# Designing an antibody Fv against an MbcA/ParS/Xre antitoxin

The target is an MbcA/ParS/Xre antitoxin family protein from Pseudomonadaceae.

Target sequence: MPESGVAEHLEQVEALAIEVFGSRATALAWLASPNFALDGRTPHSLCTTILGALQVRRLLRSIEYGGVL

Starting heavy and light chains, each numbered sequentially: VH: QVQLVQSGAEVKKPGSSVKVSCKASGGTSSNYYVGWVRQAPGQGLEWVGSVFPDLDLQNYARKFQGRVTITADKSSNIAYMELTSLRFEDTAVYYCARNTTKRRRRRRRRPRSVTVVWGQGTTVTVSS VL: QSALTQPPSASGSPGQSVTISCTGTYNDFMARGRVSWYQQHAGKVPKLMIFEVSNRPSGVPDRFSGSKSGNTASLTVSGLQAEDEADYYCSSLDIQENQHVFGGGTKLTVL

All structures and binding outcomes here are computational predictions rather than measurements.

## Heavy CDR1 and the CDR3 loops

Problem: What is the verdict on heavy Y33L?

Solution: Neutral, as predicted. Heavy Tyr33 lies against target Tyr65, Gly66 and Leu69 and hydrogen-bonds to the Tyr65 backbone. Leucine keeps only the Gly66 and Leu69 contacts. Gains elsewhere may compensate: heavy Asn31 meets target Tyr65, and light Ile95 and Gln96 form backbone hydrogen bonds to target Asn35 and Phe36.

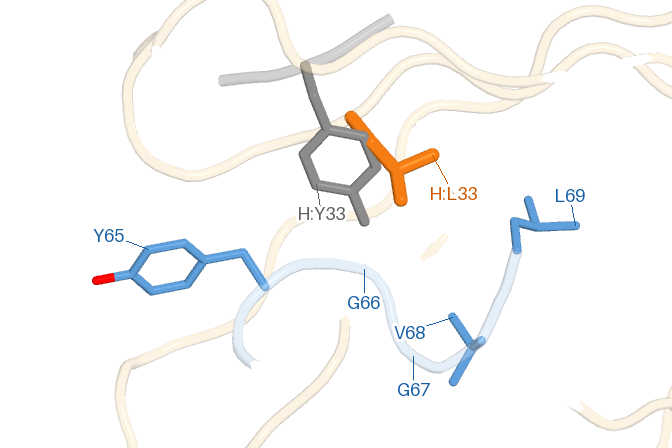
Heavy Y33L, with the old side chain in gray, the new one in orange and target Tyr65 through Leu69 in blue. In every panel, a dashed line is a polar contact in that particular model; a bond that most other predictions lack is treated as absent in the text.

Problem: What happens to binding with light I95L?

Solution: Predicted binding is roughly unchanged. Light Ile95 touches target Phe21 and Trp30, and its backbone hydrogen-bonds to Trp30. Leucine, equally large but differently branched, retains only Phe21, while heavy Arg103 gains contact with target Tyr65.

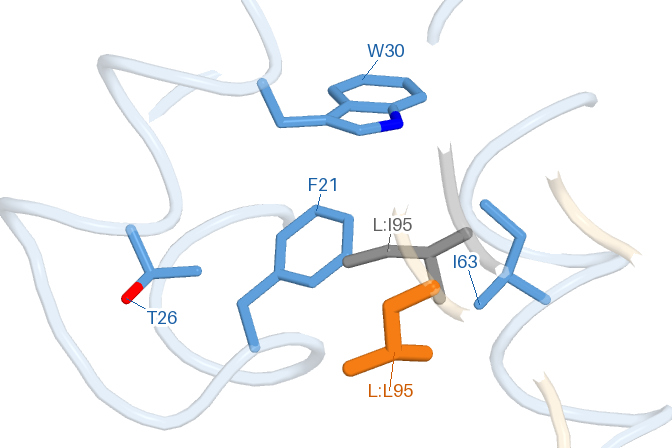
Light I95L beside target Phe21, Thr26, Trp30 and Ile63.

Problem: Does heavy R105I weaken or strengthen binding?

Solution: Neither; computed binding is steady. Neither side chain has a lasting contact with the target, which probably explains why the charge is dispensable.

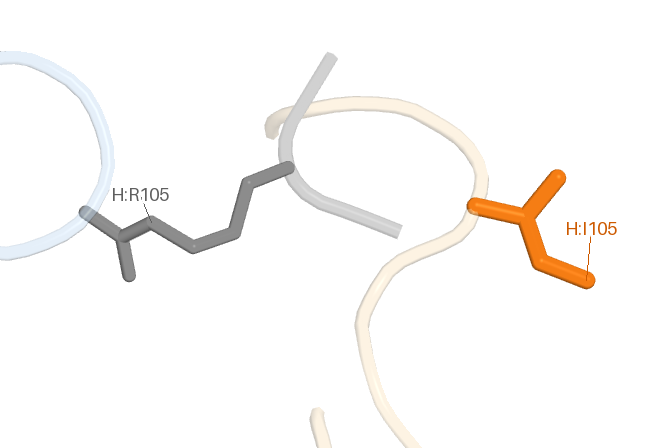
Heavy R105I, with the old binder laid onto the new pose and no target residue close enough to draw.

Problem: Could you say whether heavy Y33E is a favourable change?

Solution: Yes, it is predicted to be favourable, and this variant becomes the working design. Glutamate gives up the tyrosine's contacts with target Tyr65 and Gly66, keeping Leu69. Heavy Asn99 and Thr101 now hydrogen-bond to the target Tyr65 backbone, and heavy Asn31 rests against that residue, although light His100 loses its bond to target Gly66. Removing a bulky, largely hydrophobic side chain may let polar neighbours reach the end of the target helix.

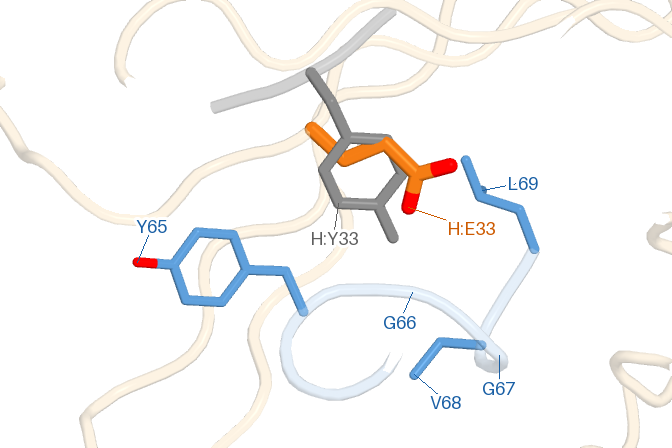
Heavy Y33E beside target Tyr65 through Leu69.

Problem: Is light I95W favourable or unfavourable for binding?

Solution: Neither; it looks neutral in the prediction. Tryptophan keeps target Phe21, reaches Ile63 and replaces packing against Trp30 with a backbone hydrogen bond to it. The larger ring seems to redistribute contact across this hydrophobic patch without net benefit.

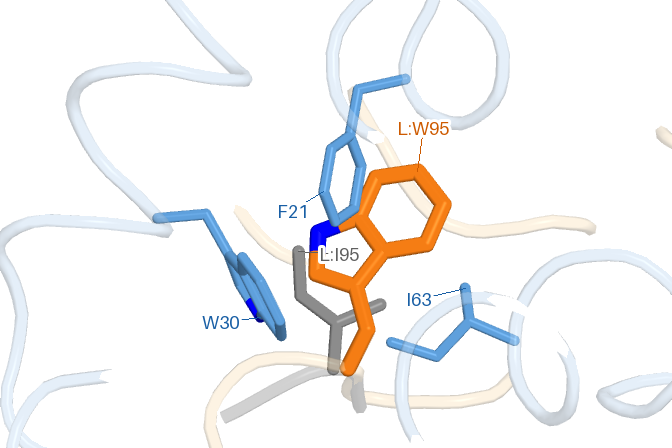
Light I95W with target Phe21, Trp30 and Ile63.

## Heavy CDR1 and CDR2 along the target helix

Problem: Could heavy N31Y boost affinity for the target?

Solution: No, binding is expected to stay level. Heavy Asn31 both touches and hydrogen-bonds to target Tyr65, whereas tyrosine only touches it. The broader aromatic surface may offset the lost bond.

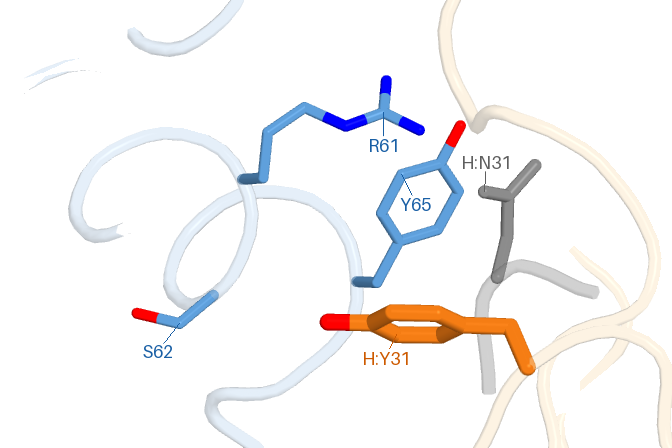
Heavy N31Y near target Arg61, Ser62 and Tyr65.

Problem: What is the verdict on heavy L57Q?

Solution: The computed effect is neutral. Leucine leans on target Arg58, while the more polar glutamine only grazes Arg58, Leu59 and Ser62. Heavy Gln65 picks up target Phe36 as some light-chain contacts lapse, so the leucine's packing appears replaceable.

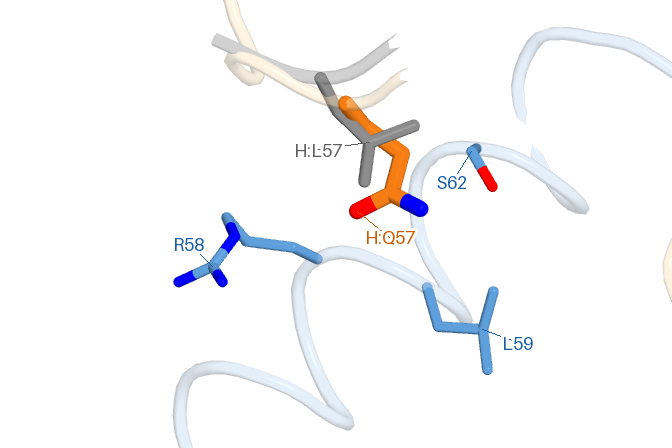
Heavy L57Q facing target Arg58, Leu59 and Ser62.

Problem: What happens to binding with heavy Y32G?

Solution: Predicted binding gets weaker, and the mutation is dropped. Heavy Tyr32 only brushes target Tyr65, but with glycine both that contact and the packing of heavy Asn31 against Tyr65 disappear. The tyrosine may support a loop shape that flexible glycine cannot hold.

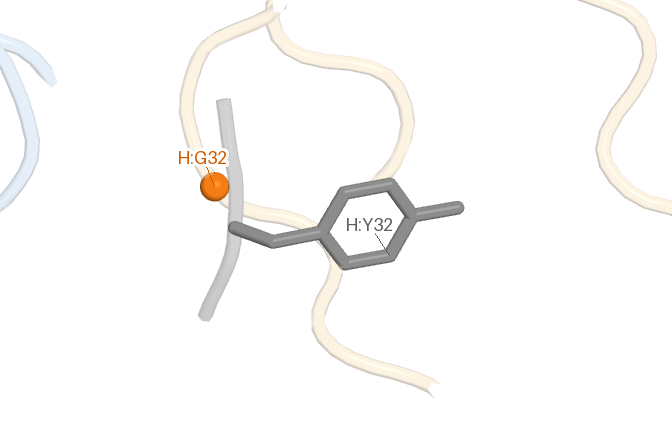
Heavy Y32G, with no target residue near enough to show.

## The light-chain loops and heavy CDR3

Problem: Does light N98M weaken or strengthen binding?

Solution: It strengthens modelled binding and joins the working design. Asparagine hydrogen-bonds to target Asn35 and touches Ala37. Methionine loses the bond, keeps Ala37 and extends to target Leu59 and Ile63, so a long, flexible, nonpolar side chain plausibly suits this hydrophobic surface. Heavy Trp47 also bonds to the target Leu69 backbone, but it does so in earlier neutral variants too.

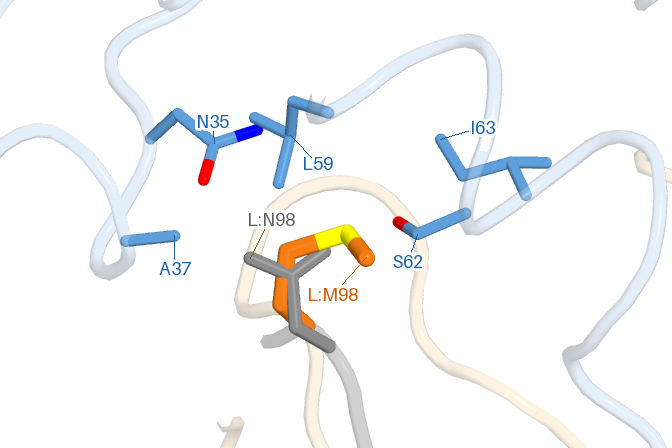
Light N98M among target Asn35, Ala37, Leu59, Ser62 and Ile63.

Problem: Would you call heavy T101N a favourable change?

Solution: It is predicted to be neither favourable nor harmful. Both residues sit against target Tyr65, but only threonine hydrogen-bonds to its backbone. That bond alone appears to contribute little.

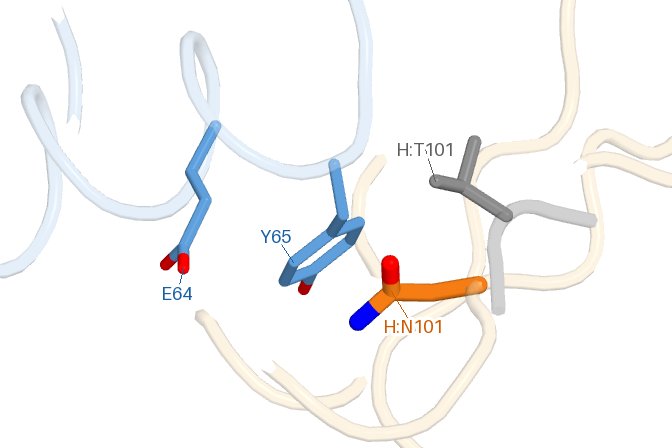
Heavy T101N next to target Glu64 and Tyr65.

Problem: Is light R32I/E97R favourable or unfavourable for binding?

Solution: Favourable by prediction, and both mutations enter the working design. Light Arg32 skims target Thr26 and Trp30, and isoleucine is similarly peripheral at Phe21 and Thr26. Light residue 97 lies against target Phe36 as either glutamate or arginine. Elsewhere, heavy Asn99 leaves target Leu69 and light Arg34 loses its bond to target Val20. The contacts do not explain the gain, and neither mutation can be credited alone.

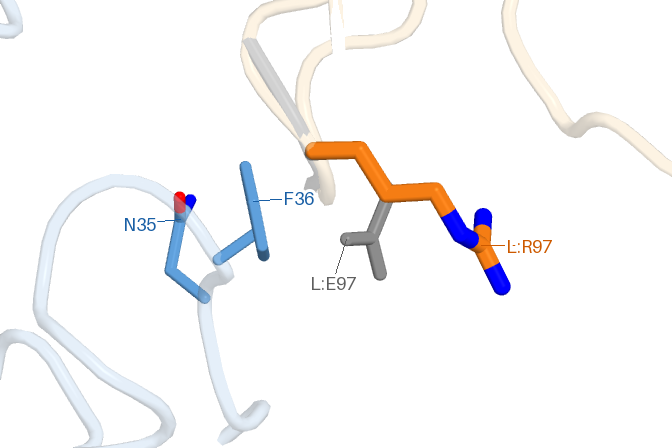
Light E97R beside target Asn35 and Phe36.

Problem: Could heavy V114I/light R97M boost affinity?

Solution: No, computed binding stays level. The larger isoleucine turns a marginal contact with target Val68 into proper packing, and methionine takes arginine's place against target Phe36. Light His100 loses its hydrogen bond to the target Val68 backbone, perhaps cancelling any gain.

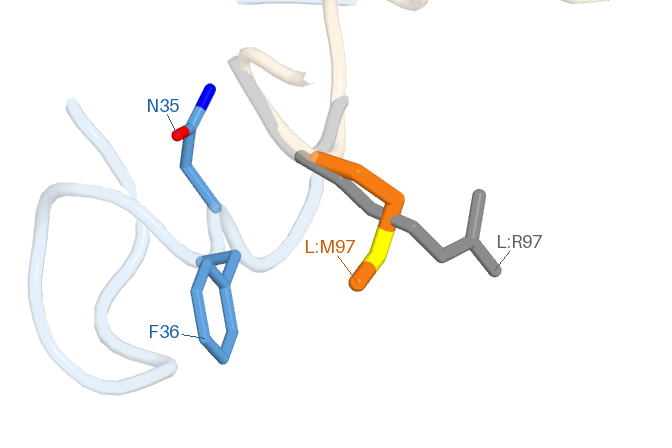
Light R97M beside target Asn35 and Phe36.

Problem: What is the verdict on heavy T101V?

Solution: Neutral in the model. Valine resembles threonine in shape but lacks its hydroxyl, and it rests against target Tyr65 instead of bonding to the backbone. As with asparagine here, the bond seems optional.

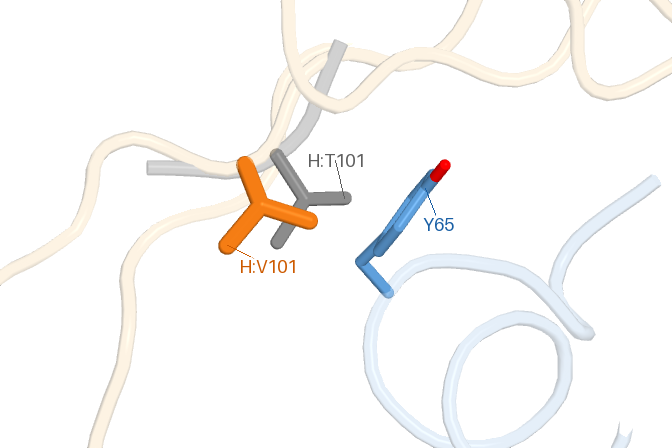
Heavy T101V next to target Tyr65.

## Around the target's helix, tail and Phe36 loop

Problem: What happens to binding with heavy S50G/L57F?

Solution: Binding is predicted to weaken, so the pair is not kept. Glycine removes the hydrogen bond from heavy Ser50 to the target Leu69 backbone. Phenylalanine spreads over target Arg58, Leu59 and Ser62, where leucine meets only Leu59, but heavy Leu55 loses its backbone bond to Arg58 and heavy Glu33 leaves Leu69. The missing hydroxyl, crowding by the ring, or both could be responsible.

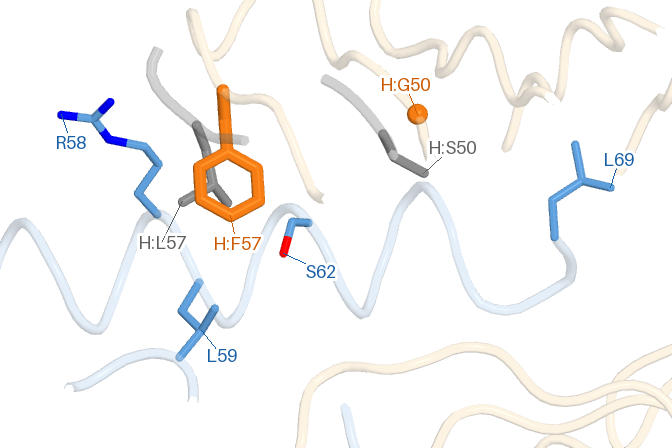
Heavy S50G/L57F with target Arg58, Leu59, Ser62 and Leu69.

Problem: Does heavy N31G/light R97E weaken or strengthen binding?

Solution: It weakens predicted binding and is set aside. Glycine scarcely reaches target Tyr65, which asparagine packs against, while glutamate keeps arginine's contact with target Phe36. The hold on the target's tail also changes: heavy Ser50 and Trp118 release Leu69, and light His100 loses its bond to Val68. Reduced packing or the charge reversal could matter, and this variant does not separate them.

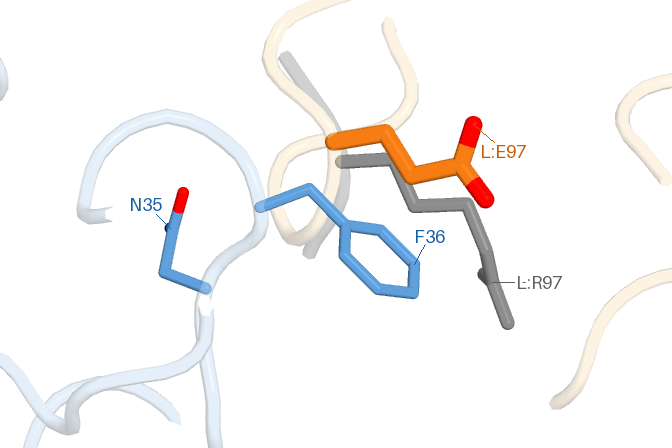
Light R97E near target Asn35 and Phe36.

Problem: Could you say whether heavy R103K/R110L is a favourable change?

Solution: Its predicted effect is neutral. Heavy Arg103 forms a salt bridge with target Glu64 but also sits near the positive target Arg61; lysine only grazes Glu64. Leucine loses the hydrogen bond from heavy Arg110 to the target Val20 backbone. Relief of repulsion may balance these losses.

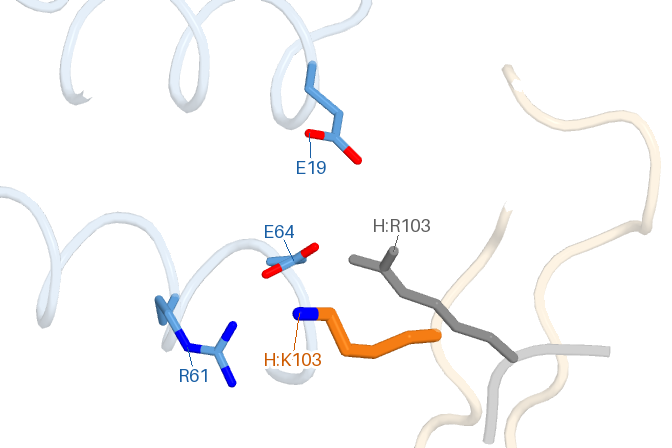
Heavy R103K with target Glu19, Arg61 and Glu64.

Problem: Could heavy K102R boost affinity?

Solution: No, binding is expected to hold level. The positive charge is conserved, and neither side chain engages the target consistently.

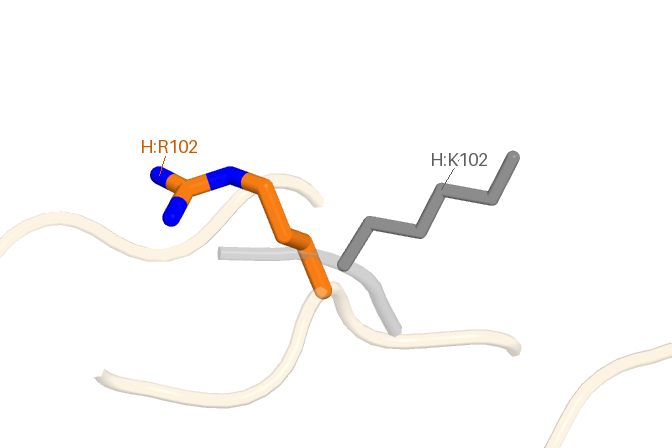
Heavy K102R, with no target residue close enough to appear.

Problem: What is the verdict on heavy E33A/light D94N?

Solution: Neutral, by computation. Heavy Glu33 lies against target Gly66 and Leu69, whereas alanine only brushes these and Tyr65. Light residue 94 has no stable target contact in either form. Unless the two mutations offset each other, the earlier benefit at heavy position 33 probably owes more to shedding hydrophobic bulk than to adding charge, which also fits leucine's failure to improve on tyrosine.

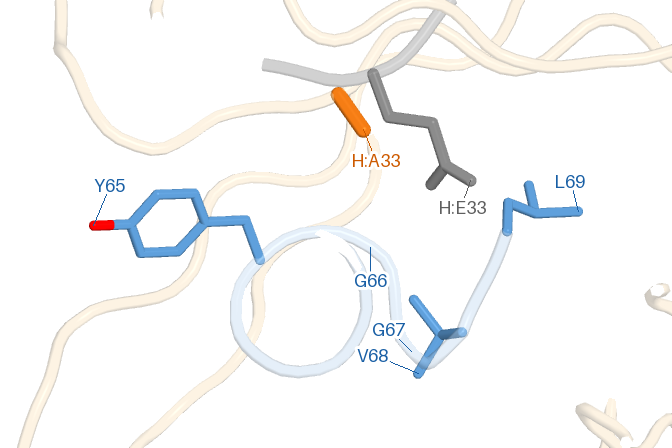
Heavy E33A beside target Tyr65 through Leu69.

## The whole interface

The best design carries heavy Y33E and light R32I/E97R/N98M, and it is predicted to bind far better than the start.

Its sequence: VH: QVQLVQSGAEVKKPGSSVKVSCKASGGTSSNYEVGWVRQAPGQGLEWVGSVFPDLDLQNYARKFQGRVTITADKSSNIAYMELTSLRFEDTAVYYCARNTTKRRRRRRRRPRSVTVVWGQGTTVTVSS VL: QSALTQPPSASGSPGQSVTISCTGTYNDFMAIGRVSWYQQHAGKVPKLMIFEVSNRPSGVPDRFSGSKSGNTASLTVSGLQAEDEADYYCSSLDIQRMQHVFGGGTKLTVL

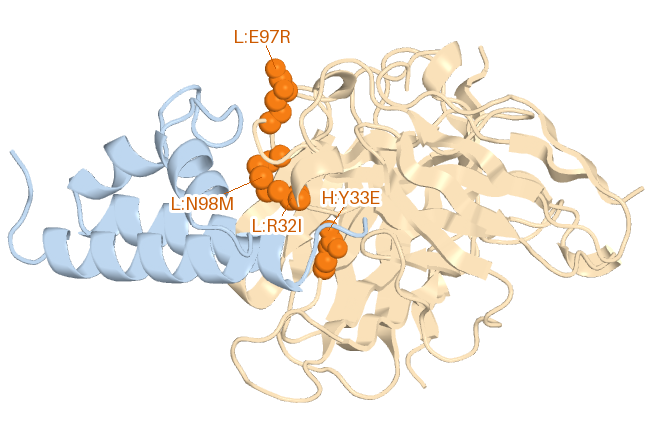
The final complex, with the target in pale blue, the binder in pale orange and side chains that differ from the start as orange spheres.

The confidently modelled interface centres on the target's last helix and tail. Heavy Asn31, Phe52 and Leu55 surround target Tyr65, with heavy Asn99 and Thr101 bonding to its backbone. Heavy Trp118 and light Leu48 and His100 pack around target Val68 and Leu69, whose backbone hydrogen-bonds with heavy Ser50 and light Tyr38 and His100. Light Ile95 through Met98 cover a second patch that includes target Phe21, Trp30, Phe36 and Ile63.

The predictions favour glutamate, or apparently alanine, over a bulky hydrophobic residue at heavy 33, and a long nonpolar side chain at light 98 that reaches target Leu59 and Ile63. They favour light Ile32 and Arg97 as a pair, and accept each hydrophobic residue tried at light 95. The heavy CDR3 mutations tried bring no predicted gain. Glycine is best avoided at heavy 32, and possibly at heavy 31 and 50, where it appears only alongside another mutation.